Designing a nanobody against the PYHIN1 pyrin domain

The target is the pyrin domain of human Pyrin and HIN domain-containing protein 1.

Target sequence: MANNYKKIVLLKGLEVINDYHFRIVKSLLSNDLKLNPKMKEEYDKIQIADLMEEKFPGDAGLGKLIEFFKEIPTLGDLAETLKREKLK

Starting nanobody, numbered sequentially along the chain: EVQLVESGGGLVQPGGSLTLSCAASGFILNTRLTAWYRQAPGKKRELVAGIDSDGILLYMDSVKGRFTISRDNAKNSVYLQMNSLRAEDTAVYYCATYLIIGGSLKAVWGQGTLVTVSS

The predicted pose of the binder on its target:
Amino acid sequence: MANNYKKIVLLKGLEVINDYHFRIVKSLLSNDLKLNPKMKEEYDKIQIADLMEEKFPGDAGLGKLIEFFKEIPTLGDLAETLKREKLK
Amino acid sequence: EVQLVESGGGLVQPGGSLTLSCAASGFILNTRLTAWYRQAPGKKRELVAGIDSDGILLYMDSVKGRFTISRDNAKNSVYLQMNSLRAEDTAVYYCATYLIIGGSLKAVWGQGTLVTVSS
Repeated sequence: MANNYKKIVLLKGLEVINDYHFRIVKSLLSNDLKLNPKMKEEYDKIQIADLMEEKFPGDAGLGKLIEFFKEIPTLGDLAETLKREKLK
Repeated sequence: EVQLVESGGGLVQPGGSLTLSCAASGFILNTRLTAWYRQAPGKKRELVAGIDSDGILLYMDSVKGRFTISRDNAKNSVYLQMNSLRAEDTAVYYCATYLIIGGSLKAVWGQGTLVTVSS
């Protein structure tokens, strides 16, 4: 049960988006994950997924990604995919 | 009320330059991610450039070296300097920022400014 949401966040969320969208997502997460400027530049998708697992309880990290992807142009279909994965 | 207003679009020849402005009212821009998007006729809206609260910049590869995003906190505005313009840069340019409204993240968009690059 634990860590299932990390794999969805990483493999069906973060790995699916391009580098430009990933940089936007890191900026939107910076308060929740307490990312300083160096971490925003340097952390890759795996490191961000690890930090999301640490900071967000249960499926809250997946919920954040769904919320962000709804508001970023061209990512709406991905938001719906993640929403379906969350309901499983 | 929160609002973004773009300006500075126009007709320009290939190789020319324009400066776009995005002015915010009802909130402070310098604590937020602000991005320029563009939408050409018949195409999807695409990211062009962004600047976040720490001043970290990002650019699409196709505009790197030609476009520069900057922020003027005193004017509560973000700018896009566009140099070496090409026909494929023709689009309506929009600025967007992201706010928490009613507990949820929401994008706030301007109305757009048209850039036409033509001989």

All structures and binding outcomes here are computed predictions, not laboratory measurements.

The first variant puts I56M, L58I and S104R on the binder, and predicted affinity rises greatly over the starting design. In CDR2, M56 lies against target R23 and K40, where isoleucine touched P37 and K40, while I58 keeps leucine's contacts with target Y20, R23 and I24. In CDR3, S104 only grazed target E67, and R104 sits near the like charge of target K70, which offers no obvious benefit. Binder M60 now meets target Y20, while binder D61 loses its hydrogen bonds to it. A better CDR2 fit is plausible, but no single substitution can take the credit. This variant becomes the baseline, the design on which further substitutions are made.

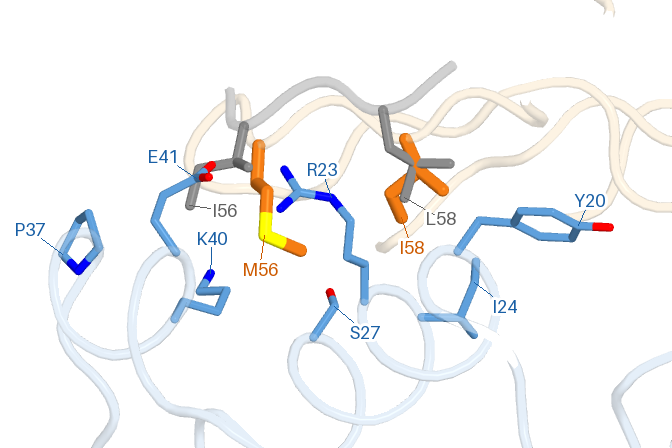
I56M and L58I near target Y20, R23, I24 and K40, with old side chains gray, new ones orange and target residues blue. Each close-up shows one of several predicted models, with close polar atoms joined by dashes; a bond that most other predictions lack is treated as absent in the text.

M56Y is predicted to be a neutral change. The tyrosine keeps methionine's contacts with target R23 and K40, reaches E41, and hydrogen bonds to R23 and the K40 backbone. However, binder L57 loses its backbone hydrogen bond to target R23, and binder L47 leaves target Y20. Gains and losses may cancel, and the baseline keeps M56.

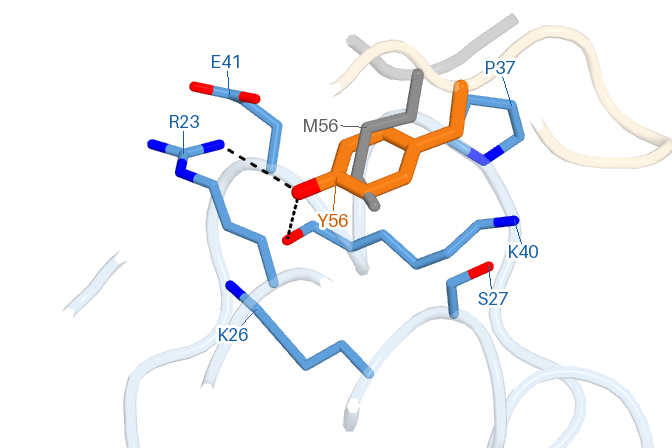
M56Y beside target R23, K40 and E41.

The outcome of M56I, I58L and G102Y is a large loss of predicted binding. CDR2 returns to its starting sequence, and residue 56 trades target R23 for P37, while residue 102 makes no stable contact before or after. Binder L47 and D52 also stop packing against target Y20 and S27, respectively. This fits a benefit from the M56 and I58 pair, although Y102 could share the blame. The baseline stands.

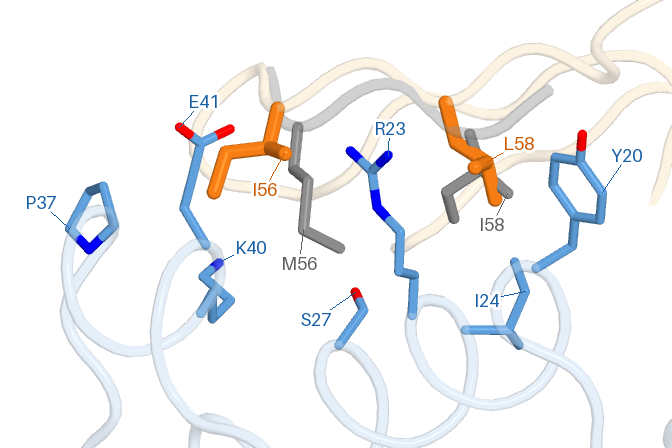
M56I and I58L with target Y20, R23, P37 and K40.

Carrying G103K, R104K and A107H, the binder is expected to be much weaker than the baseline. Residue 103 stays clear of the target, and K104 leaves target K70 and only brushes E67. Binder A107 used its backbone to hydrogen bond with target E71, whereas H107 presses against E71 and bonds to that residue's backbone. Binder L105 loses its backbone hydrogen bond to target E67. The larger side chain may displace CDR3, though the two lysines could also contribute. None of the three is kept.

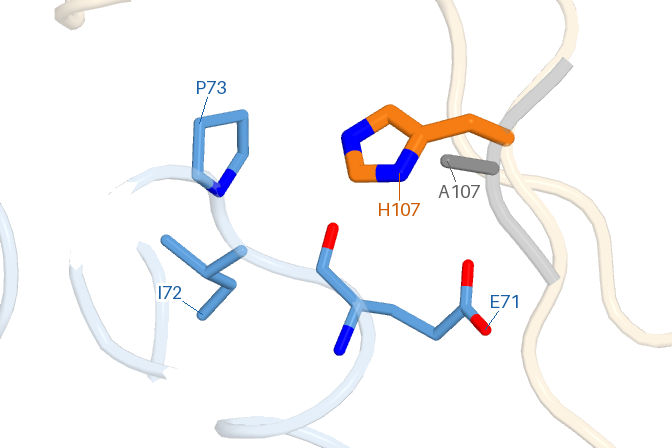
A107H beside target E71, I72 and P73.

The A107Y variant, set against the baseline, is a much weaker predicted binder. The tyrosine covers target E71, I72 and P73 and hydrogen bonds to the backbone of the first two. Yet binder L33 loses target S27 and L28, and binder R45 loses target P73. Since this substitution comes alone, it suggests more directly that bulk at 107 disturbs the fit elsewhere. Alanine stays.

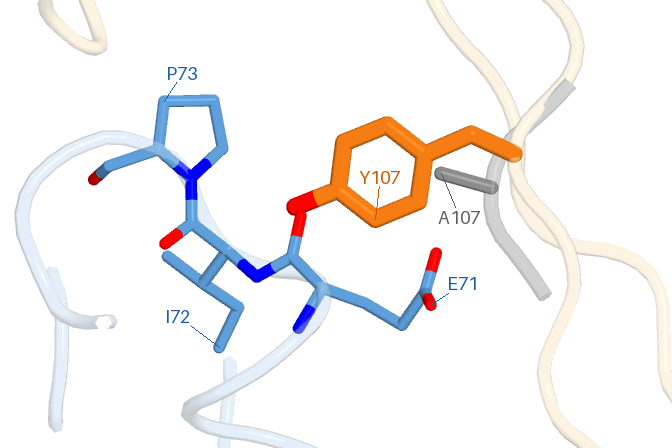
A107Y beside target E71, I72 and P73.

After N30G, M56T and I58P, modelled binding deteriorates. Residue 30 has no lasting contact in either form, and T56 gives up methionine's hold on target R23 and K40. P58 touches only target Y20, where isoleucine also covered R23 and I24. Proline is short and restricts the backbone, which may explain why neighboring binder L57 loses its backbone hydrogen bond to target R23. The three effects are not separated here, and the baseline is unchanged.

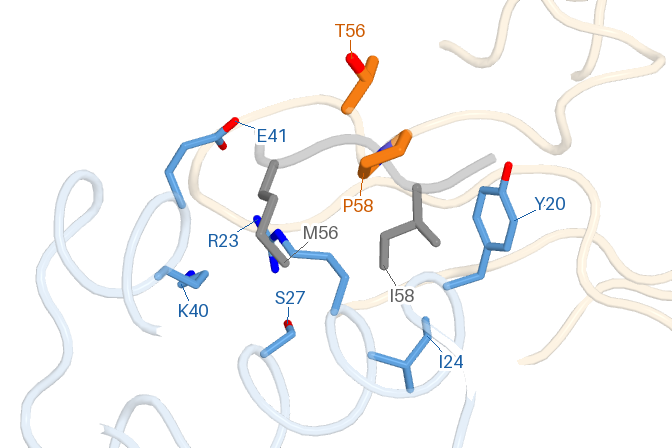
I58P and M56T with target Y20, R23, I24 and K40.

With M56T alone on the binder, predicted affinity roughly matches the baseline. Threonine loses target R23 but stays against K40 and hydrogen bonds to it, while binder D61 regains its hydrogen bonds to target Y20. Because threonine is tolerated, the previous loss more likely involves I58P or N30G, with the proline the stronger suspect as it lies in the interface. M56 is retained.

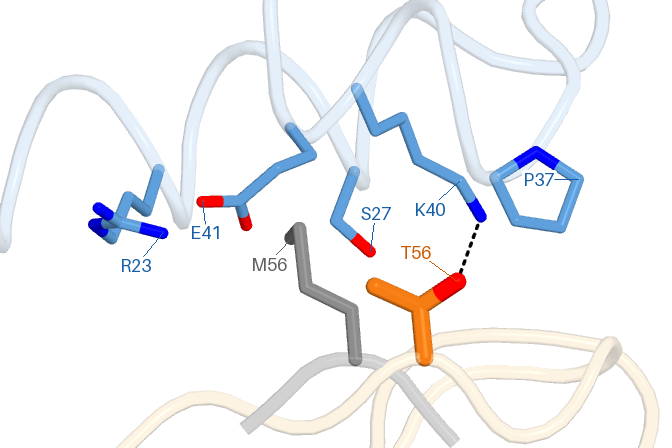
M56T near target R23, P37 and K40.

Together, T31I, M56T and I58L amount to a neutral change in predicted binding. Residue 31 remains off the target, T56 again hydrogen bonds to target K40, and L58 keeps target R23 but loses Y20 and I24. Binder L33 slips off target I24 and S27, while binder R32 gains contacts with target L28 and N31 and a salt bridge to target D32. These may compensate for the lost packing. The variant is not adopted.

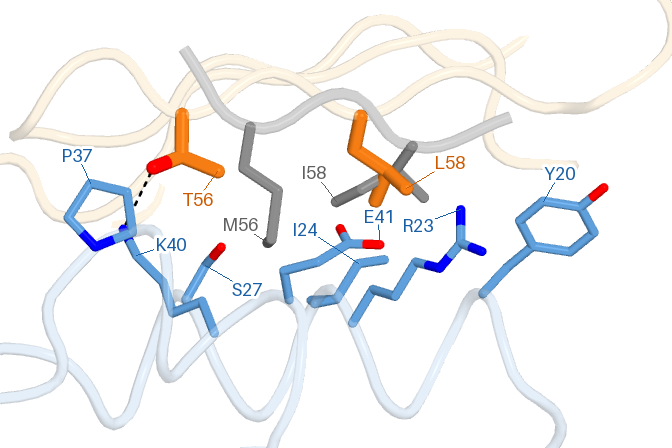
M56T and I58L with target Y20, R23, I24 and K40.

The outcome of L33T is a large loss of computed binding. In the baseline, this CDR1 leucine rests on target I24, S27 and L28, a mostly nonpolar patch of helix. The variant cannot be placed reliably on the target, so its contacts are unknown. A reasonable inference is that threonine is too short and polar to cover the patch. Leucine stays.

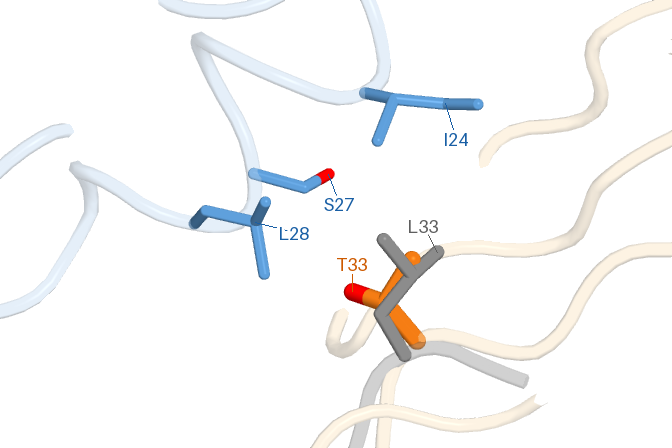
L33T with target I24, S27 and L28.

Carrying M56T, I58L and G102Y, the binder is predicted to be weaker than the baseline. As before, T56 bonds to target K40 and L58 holds only target R23. Binder L33 loses target L28, and binder D52 loses its hydrogen bond to target S27. The same CDR2 pair was neutral alongside T31I, so suspicion falls on G102Y. Y102 makes no persistent contact, but the loop may need glycine's flexibility. The variant is set aside.

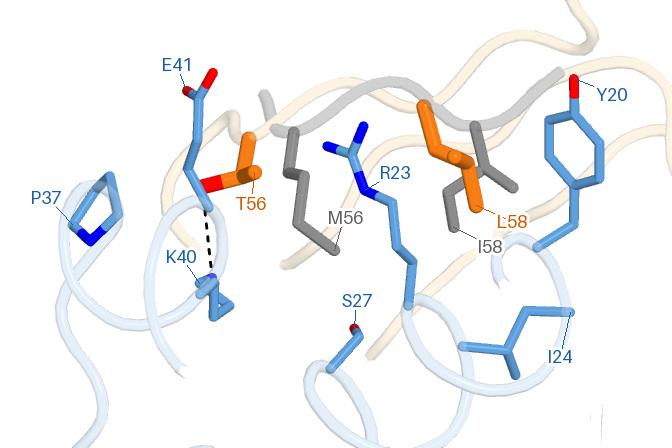
M56T and I58L near target Y20, R23, I24 and K40.

The I58F, Y98F and R104T variant, set against the baseline, is modelled as a much weaker binder. F58 meets the same target residues as isoleucine. F98 adds target I72 to L28 and E71 but lacks tyrosine's hydroxyl, and T104 leaves target K70 and just skims E67. Again binder L33 loses target L28, and binder D52 loses target S27. Extra bulk at 58 or the missing hydroxyl could be responsible, and an effect of T104 cannot be excluded. The baseline holds.

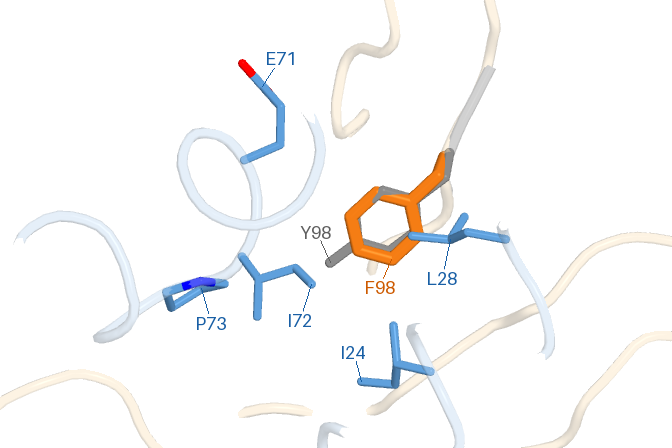
Y98F among target L28, E71 and I72.

After L29I, T31D and I100T, predicted binding improves slightly. None of these CDR1 and CDR3 positions touches the target consistently, before or after, so the contacts do not explain the gain. All three substitutions enter the baseline.

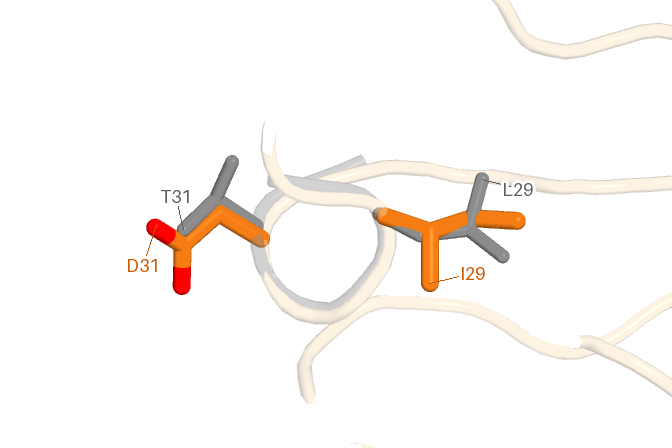
L29I and T31D, with no target residue near enough to draw.

With A35W on the binder, predicted affinity falls far below the new baseline. Alanine scarcely reached target I24, and tryptophan packs against it. But binder D52 loses target S27, and binder L47 loses target Y20. Despite some new contacts elsewhere, the large ring probably keeps the target helix from settling against the binder. A35 stays.

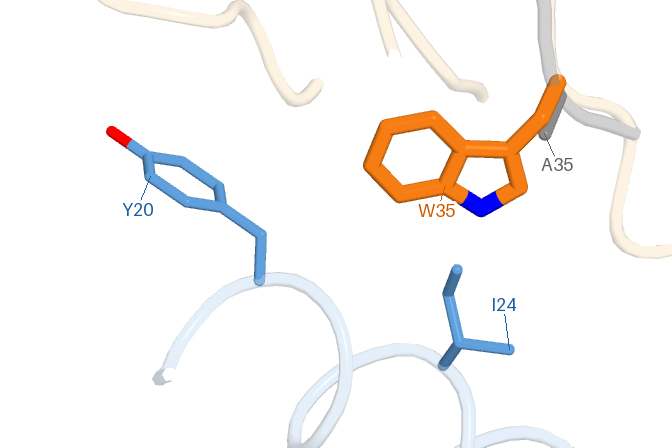
A35W beside target Y20 and I24.

M56Q is expected to give a worse binder. Glutamine keeps target K40 but trades R23 for P37, hydrogen bonding to its backbone. Binder L57 loses its backbone bond to target R23, and binder M60 leaves target Y20. Neither polarity nor the loss of R23 contact suffices as an explanation, since threonine was tolerated. The combined loosening around target Y20 and R23 may be what matters. Methionine stays.

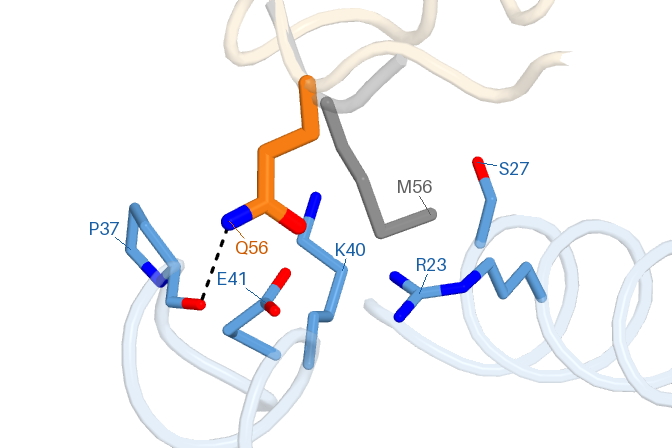
M56Q near target R23, P37 and K40.

The outcome of R32H is a slight gain in predicted binding. Neither the baseline's arginine nor the histidine has a stable target contact, and binder L33 loses its contact with target S27, so the interface offers no clear reason. H32 joins the baseline.

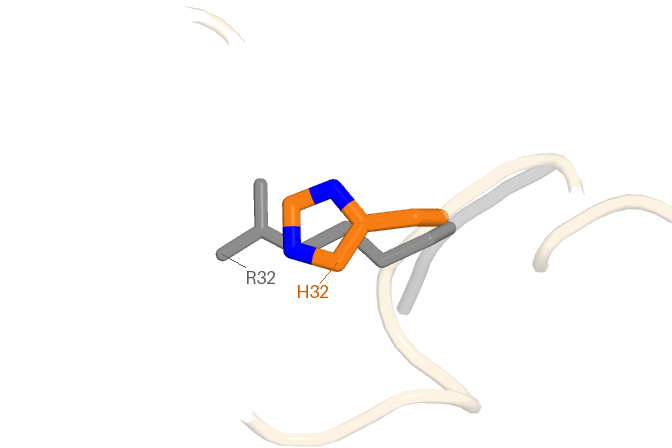
R32H, with no target residue near enough to draw.

The best design overall carries L29I, T31D, R32H, I56M, L58I, I100T and S104R, and is predicted to bind far better than the start.

Final sequence: EVQLVESGGGLVQPGGSLTLSCAASGFIINDHLTAWYRQAPGKKRELVAGIDSDGMLIYMDSVKGRFTISRDNAKNSVYLQMNSLRAEDTAVYYCATYLTIGGRLKAVWGQGTLVTVSS

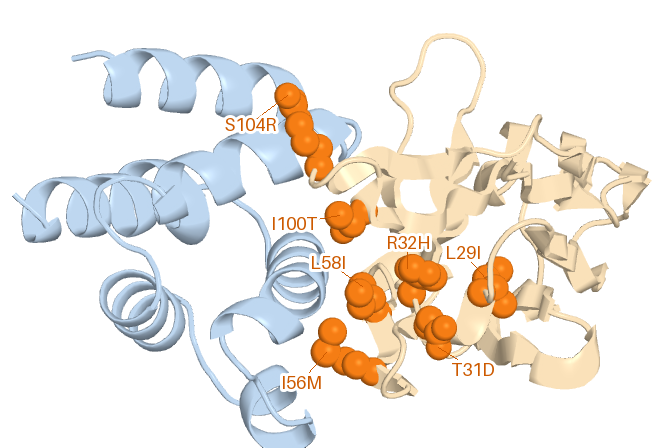
The final complex, with the target pale blue, the binder pale orange and side chains that differ from the start as orange spheres.

Against this target, the predictions favor medium-sized nonpolar side chains along the helix bearing Y20, R23, I24 and L28. Binder L33, L47, I58 and M60 supply them, with Y98 and L105 also covering target L28. Methionine suits binder position 56, where tyrosine and threonine do about as well. Around this core, binder D52 and D54 form salt bridges with target K40, and binder K106 forms one with target E71. The backbones of binder L105 and A107 hydrogen bond to target E67 and E71, while framework Y37, R45 and W109 surround target P73.

The predictions favor keeping binder positions 35 and 107 small, and avoiding threonine at 33 and glutamine at 56. Proline or phenylalanine at 58, phenylalanine at 98 and tyrosine at 102 are also suspect, though they appear only in combinations. A larger side chain that adds local contacts can still lower predicted binding, apparently by unsettling the rest of the interface.